Antibody variants against a Paenibacillus LytTR-type protein

The site on this HTH LytTR-type domain-containing protein from Paenibacillus mixes aromatic and aliphatic side chains with polar and charged groups, spread over helices, loops and a strand. A binder has to cover the nonpolar surface without stranding the polar groups away from both water and a partner.

Target: MIPIVNSQGSIMVVNISDIISISLLKGEIEIRTRTRRGRPLRSLNEYEQYLFPLGFEKASKSEIVNTNQIWRFCEQNQTLYFDKNRKIKGIKVSRRNQRNFKAL

Starting antibody Fv: VH: QVQLQQWGAGLLKPSETLSLTCAVYGGSLGDSFWSWIRQPPGKGLEWIGEISRSGFTLYNPSLKSRVTMSVDTSKNQFSLKVSSVTAADTAVYFCARFRRTIGAMDVWGKGTTVTVSS VL: QSVLTQPPSASGTPGQRVSISCSGSSSNIGANRVWWYQQLPGTAPKLLIFANNKRPSGVPDRFSGSKSGTSASLAISGLRSEDEADYYCAAADFNTASKVFGTGTKVTVL

A model of the two together, with the target as the first chain:
């Protein structure tokens, strides 16, 4: 369970298994689930060590994804998708990280 | 390619500390997680814990109070200590590589038989 | 503590199909990829299946895996005498931040 602060300043708790991605945008960290988003209370480095053994993987310099939430990796456009209907915004994988998703 | 060689004392008395070491050959500690698993005689596999190259650990909650793992990057080795052993700690102990890119333990040591006498 | 439940035994005659179930929960199999081991007597476990249904190089295609909901299954088609071994499923568990093994299934070839 991870506490996050949403855009309205409310504290919410999310299950690690529900996390789709953790992003670094303009020096700020955002945790995203299918229904929630917010900023964590701890540094990205602290979460990386804990999350990588649980199936999280680097998609780019600014993006970590939960591989257990991936529906498909599209090699044509180098994009990870998280649902069949593509309601959830896909995540682009950098060239050097594409090998991390080929086994999916 | 990657091979694991493990060693340590195989016969212990109750209350002693079990100490095992695993050396990695044919590769580096890298991005993998380095695991210990045990198997009591005639029973199933039990995950003990794992350690990263940087020293980050995860432990089986039922063993956490007695277990310490460490890594020596200069020797390309990782180690397990289990304190206050009893007969229930008698098992074959394996080291293994948990390979992050496949999400599984893909390389195993041959095992070390540890017997805790009465 | 979390554990994955398997039948204690399964058997078949040469050439038959044997299936081994693996039952878990939403925090392990339901949220994570499943992997499988074969353990021949007196040896270390050998990786048989990873990522639910993928085979490492050198594993025959008569071994297959699947996952549905909080359960996984290993199937052995064309059963052979050398398949007589113990089989274990495994997964990560998000609630305990650990790896969990199944209880193990002894496969006997009749």
């Amino acid at each position: 369970m991870i506490p996050i602060v949403n855009s309205q300043g409310s504290i919410m708790v999310v299950n690690i298994s529900d996390i789709i991605s953790i992003s670094l945008l303009k020096g700020e960290i955002e945790i995203r689930t299918r229904t929630r988003r917010g900023r964590p209370l701890r540094s990205l480095n602290e979460y990386e060590q804990y999350l990588f053994p649980l199936g999280f993987e680097k998609a780019s310099k600014s993006e970590i994804v939960n591989t257990n939430q991936i529906w498909r990796f599209c090699e044509q456009n180098q994009t990870l998708y998280f649902d069949k209907n593509r309601k959830i915004k896909g995540i682009k994988v950098s060239r050097r990280n594409q090998r991390n998703f080929k086994a999916l | 390619q990657v091979q694991l060689q493990q060693w340590g004392a195989g016969l212990l008395k109750p209350s002693e500390t079990l100490s095992l070491t695993c050396a990695v050959y044919g590769g580096s500690l890298g991005d993998s997680f380095w695991s210990w698993i045990r198997q009591p005689p005639g029973k199933g596999l039990e995950w003990i814990g794992e350690i990263s190259r940087s020293g980050f650990t995860l432990y089986n909650p039922s063993l956490k109070s007695r277990v310490t793992m460490s890594v020596d990057t200069s020797k390309n080795q990782f180690s397990l200590k289990v304190s206050s052993v009893t007969a229930a700690d008698t098992a074959v102990y394996f080291c293994a590589r948990f390979r992050r890119t496949i999400g599984a333990m893909d390389v195993w040591g041959k095992g070390t038989t540890v017997t805790v006498s009465s | 503590q979390s554990v994955l439940t398997q039948p204690p035994s399964a058997s078949g005659t040469p050439g038959q199909r044997v299936s081994i179930s693996c039952s878990g929960s939403s925090s392990n199999i339901g949220a994570n990829r499943v992997w499988w081991y074969q353990q021949l007597p007196g040896t270390a476990p050998k990786l048989l299946i990873f990522a639910n249904n993928k085979r490492p190089s050198g594993v025959p295609d008569r071994f297959s895996g699947s996952k549905s909901g909080t359960s996984a299954s290993l199937a052995i088609s064309g059963l052979r005498s050398e398949d007589e071994a113990d089989y274990y499923c495994a997964a990560a568990d998000f609630n305990t931040a650990s790896k969990v093994f199944g209880t193990g299934t002894k496969v006997t070839v009749l």

All structures and binding changes here are computed predictions, not laboratory measurements. Numbering runs sequentially along each chain. Antibody residues are marked heavy or light, and all others belong to the target. Each design is made from and compared with the current lead, initially the starting Fv.

The first design makes heavy R100→N in CDR-H3, where arginine lies against target F52 and forms a salt bridge with E57. The replacement is predicted to be damaging. No reliable bound arrangement emerges, but a short, neutral asparagine probably gives up both the charge pairing and the reach to F52.

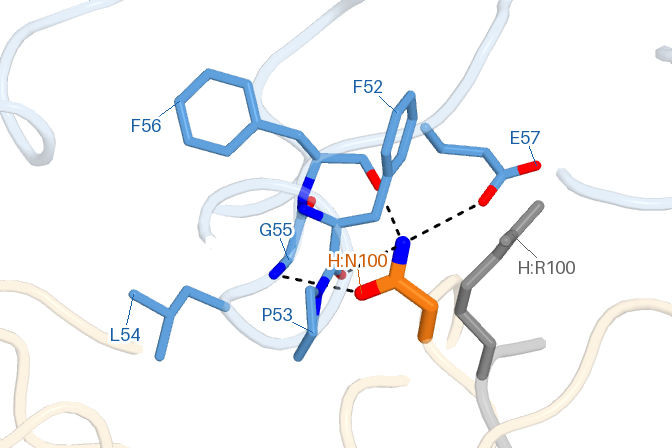
Heavy R100→N beside target F52 and E57, with the old side chain gray, the new one orange and target residues blue. The close-ups each come from a single predicted structure, whose polar contacts are dashed; the text counts only contacts that most of the models share.

The next design combines heavy L58→I, light N32→Y and light R33→S. The leucine rests on target P53, the asparagine hydrogen-bonds to N68, and the arginine bonds to T67 and, through its backbone, to N68. The result is a large predicted loss, and the new contacts are uncertain. Disrupted hydrogen bonding by CDR-L1 is a plausible cause, though no replacement is tested alone.

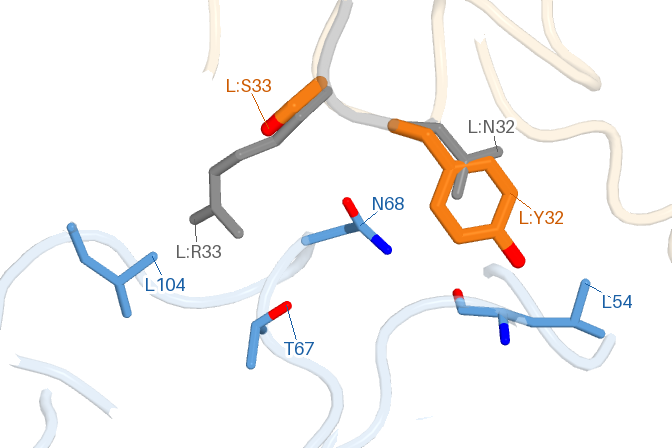
Light R33→S and light N32→Y, overlaid on the earlier pose near target T67 and N68.

Heavy F33→I and heavy F56→Q replace two rings, the first touching target F52 and P53, the second Q49 and Y50. This is a much poorer predicted binder, with no dependable placement. Broad, flat side chains may fit this ring-rich patch better than a branched chain and an amide.

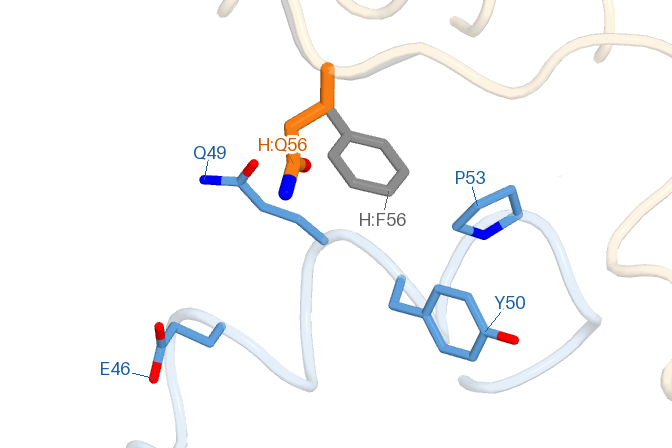
Heavy F56→Q, overlaid on the earlier pose near target Q49 and Y50.

Heavy R100→K comes with light A31→L and light R33→L. The heavy arginine pairs with target E57, the alanine grazes S17 and N68, and the light arginine bonds to T67 and N68. The predicted effect is strongly negative, and the geometry is unresolved. Lysine keeps the charge but lacks arginine's flat, branched tip, while leucine has no side-chain donor for T67. Either could matter, as could crowding at light 31.

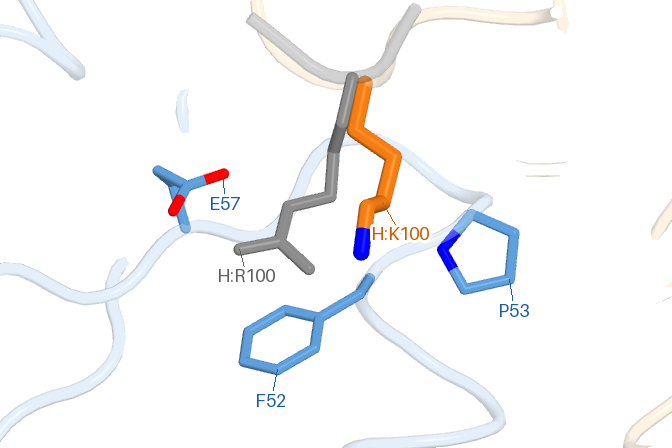
Heavy R100→K, overlaid on the earlier pose beside target F52, P53 and E57.

In CDR-L3, light F94→V and light K99→W alter a ring nestled against target I16, S17, L54 and F56 and a lysine bonded to the P53 backbone. Together they are predicted to be very damaging. Without a trustworthy structure, the likely explanations are that valine underfills the nonpolar patch or that bulky tryptophan cannot reproduce the lysine's bond.

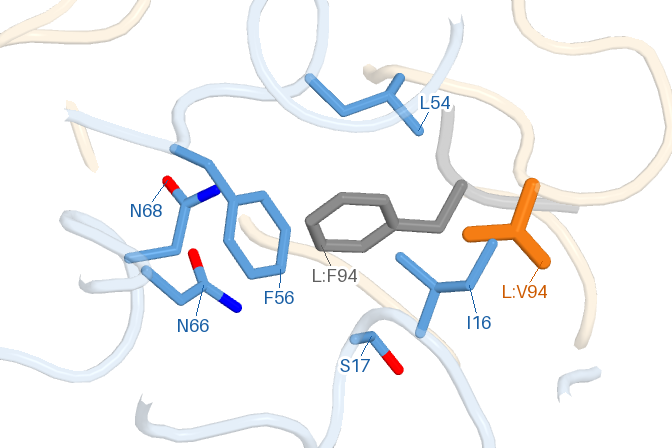
Light F94→V among target I16, S17, L54 and F56.

Heavy F33→P alone replaces the CDR-H1 ring that meets target F52 and P53. A large predicted loss follows, with no settled pose. This isolates the position as sensitive, although proline may distort the loop as well as remove aromatic packing.

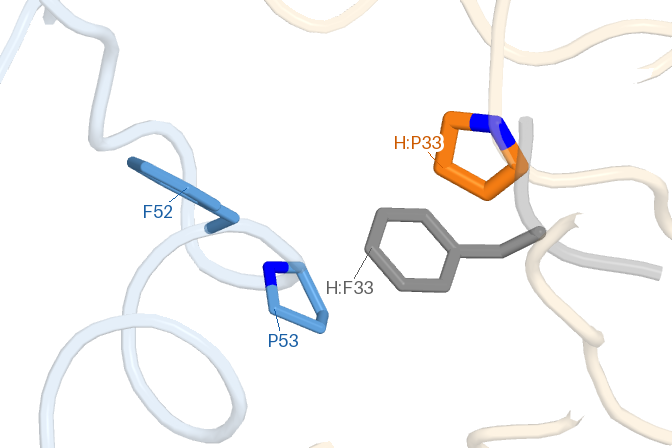
Heavy F33→P beside target F52 and P53.

Heavy F56→P removes the ring on target Q49 and Y50, while light F94→Y adds a hydroxyl to the ring against I16, S17, L54 and F56. The pair gives a poorer predicted binder whose contacts cannot be assigned. Lost packing in CDR-H2 or the cost of burying a hydroxyl could be responsible.

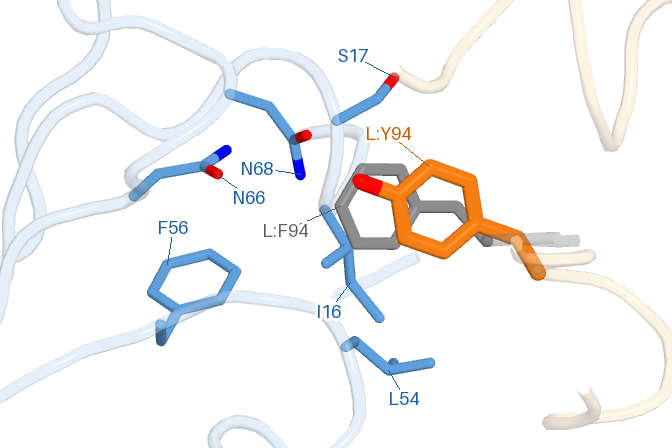
Light F94→Y among target I16, S17, L54 and F56.

Another design joins heavy F33→I, heavy E50→M and heavy F56→N. The two rings cover target Q49, Y50, F52 and P53, and the glutamate only brushes P53. The predicted effect is negative. Removing the rings is again a likely cause, but the placement is too uncertain to explain why this loss is milder than when they became isoleucine and glutamine.

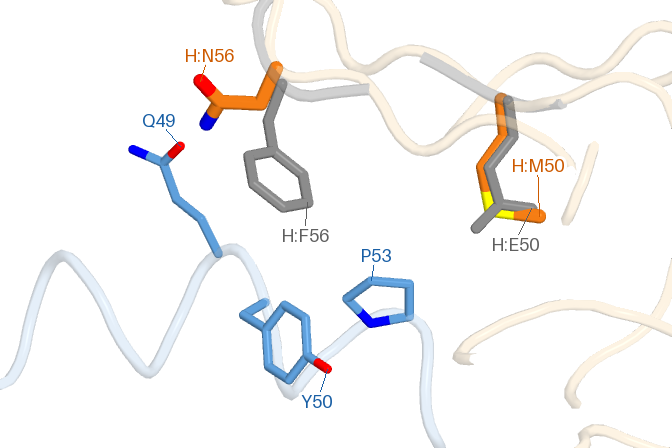
Heavy F56→N and heavy E50→M, overlaid on the earlier pose near target Q49, Y50 and P53.

Light K54→P changes a CDR-L2 lysine that leans on target L104. It is predicted to be damaging, and no firm picture of the complex results. Proline may lack the reach of lysine's hydrocarbon stem or bend the loop unfavorably.

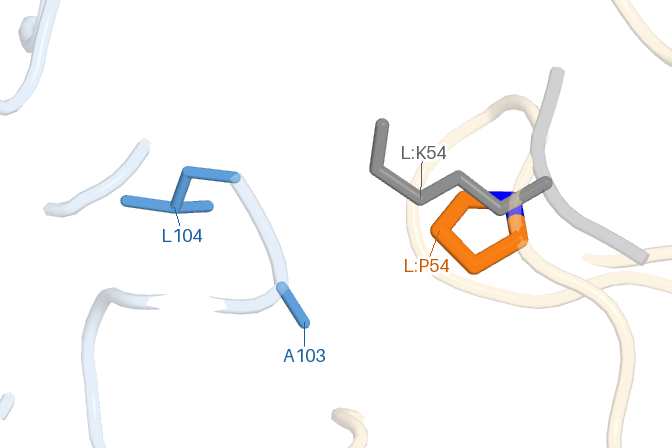
Light K54→P near target A103 and L104.

Light A51→F, in the same loop, enlarges an alanine that has no consistent contact with the target. The replacement is predicted to be advantageous. The new ring settles against target A103 and L104, while light K54 loses its contact with L104. Phenylalanine probably covers nonpolar surface that alanine cannot reach. This design becomes the current lead.

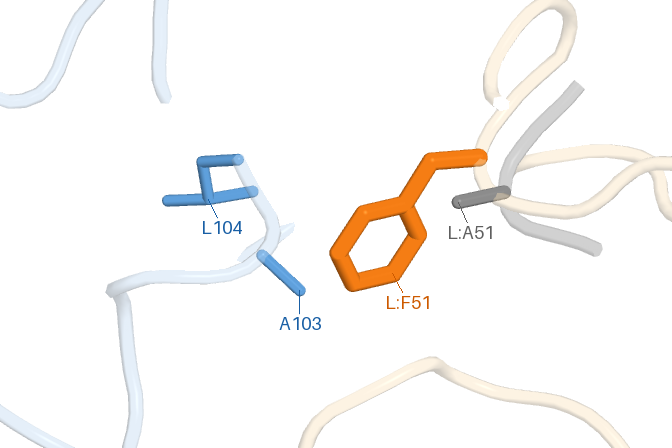
Light A51→F near target A103 and L104.

On that background come heavy F33→Y, light F50→Y and light D93→L. The heavy ring touches target F52 and P53, the light framework ring rests on A103, and the aspartate skims L54. The combination is a much poorer predicted binder, without a clear binding mode. The added hydroxyls may suit these nonpolar contacts badly, or the aspartate may help shape its loop.

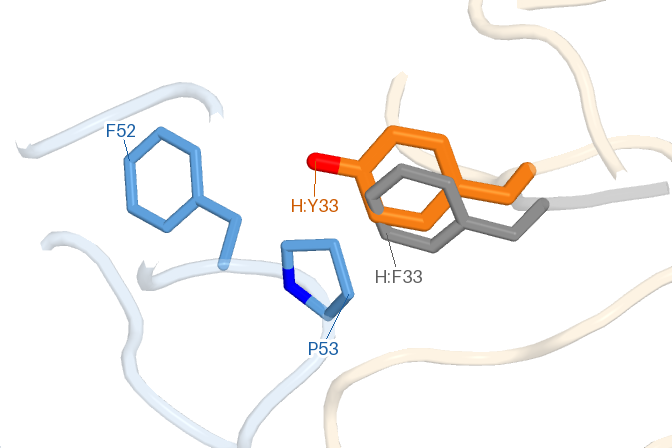
Heavy F33→Y beside target F52 and P53.

Heavy F56→V and light K99→F replace the ring on target Q49 and Y50 and the donor to the P53 backbone. The predicted loss is large. The new contacts are unknown, but valine offers less surface and a phenyl ring cannot supply the hydrogen bond, so both may contribute.

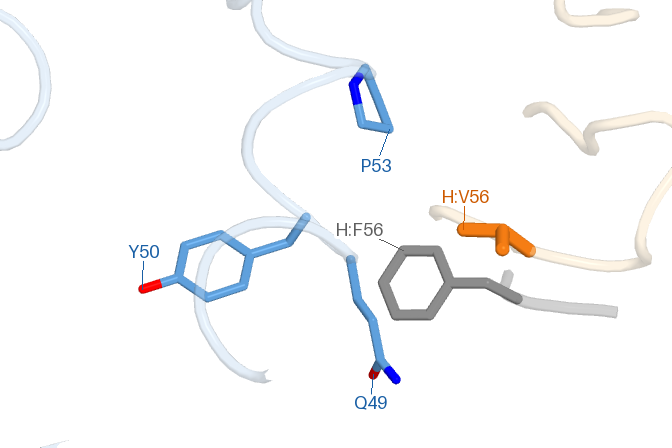
Heavy F56→V near target Q49, Y50 and P53.

Heavy S32→D, light N32→S and light F94→L are made together. The serine has no lasting target contact, the asparagine bonds to target N68, and the ring meets I16, S17, L54 and F56. The predicted effect is positive, and all three pass into the current lead. Heavy D32 still makes no steady contact, light S32 only grazes N68, and light L94 keeps I16, S17 and L54 but not F56. These contacts do not explain the gain.

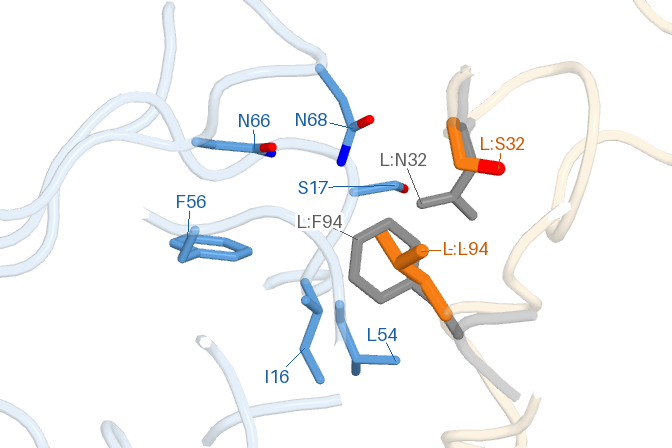
Light F94→L and light N32→S near target I16, S17, L54, F56 and N68.

Heavy T101→I changes a residue just within reach of target N100 and A103, and light L94→F restores the ring where leucine touches I16, S17 and L54. This brings a predicted gain, and both are carried forward. The isoleucine lightly touches target R99, N100 and A103, and the ring keeps leucine's partners. Elsewhere, light F50 and light K54 regain packing on A103 and L104 respectively, and light R33 shifts its bond from the backbone of T67 to its side chain. Better seating of the light chain may be the reason, but neither replacement can be credited alone.

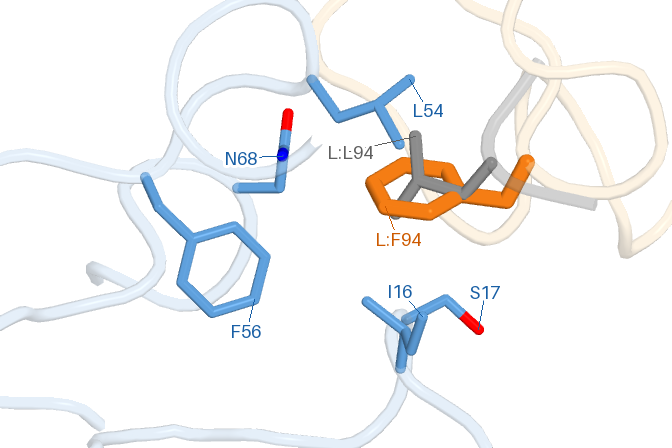
Light L94→F among target I16, S17, L54 and F56.

Heavy F56→Y, heavy F98→L and heavy R100→P alter the ring on target Q49 and Y50, a ring glancing off P53, and the arginine engaging F52 and E57. The set is predicted to be severely damaging. The tyrosine retains only Q49, the leucine has no stable contact, and the proline scarcely reaches E57. Heavy F33 also comes away from F52. Losing the salt bridge along with this aromatic packing probably accounts for the result.

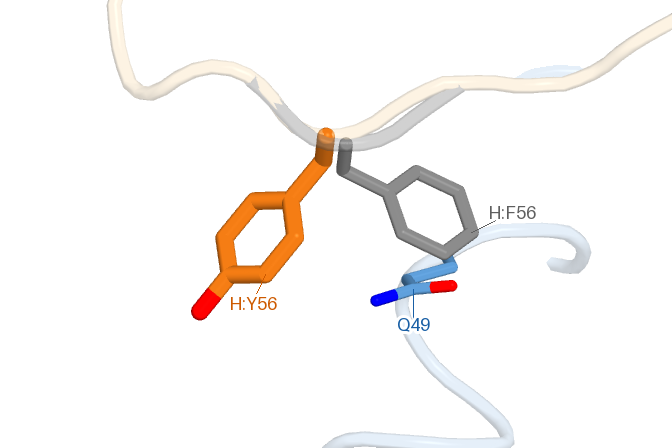
Heavy F56→Y beside target Q49, with the earlier antibody overlaid on the new pose.

The best design overall carries heavy S32→D, heavy T101→I, light N32→S and light A51→F, with light F94 as it began. It is a far better predicted binder than the start, and its interface is modelled with confidence.

Best design: VH: QVQLQQWGAGLLKPSETLSLTCAVYGGSLGDDFWSWIRQPPGKGLEWIGEISRSGFTLYNPSLKSRVTMSVDTSKNQFSLKVSSVTAADTAVYFCARFRRIIGAMDVWGKGTTVTVSS VL: QSVLTQPPSASGTPGQRVSISCSGSSSNIGASRVWWYQQLPGTAPKLLIFFNNKRPSGVPDRFSGSKSGTSASLAISGLRSEDEADYYCAAADFNTASKVFGTGTKVTVL

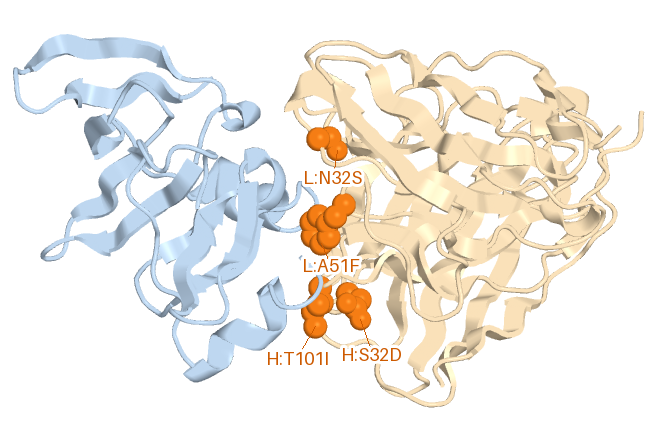
The whole final complex, with the target pale blue, the antibody pale orange and side chains that differ from the start as orange spheres.

The predictions favor phenylalanines at heavy 33 and 56 over target Q49, Y50, F52 and P53, with heavy L58 and light A97 packing alongside. Around that patch they favor long, positive side chains: heavy R100 for target E57, light R33 for T67 and light K99 for the P53 backbone. Light 94 suits a large nonpolar residue against I16, S17 and L54, with phenylalanine in the best design and leucine also appearing in a predicted gain. At target A103 and L104, a ring at light 51 is favored, flanked by light F50 and light K54.

The evidence is most direct for heavy 33 and 100 and light 51 and 54, which are each changed alone. The predictions argue against prolines at contact positions, shrinking the heavy-chain rings and removing the positive hydrogen-bond donors. Tyrosine in place of an interface phenylalanine also calls for caution, since it appears only in predicted losses, though always alongside other replacements.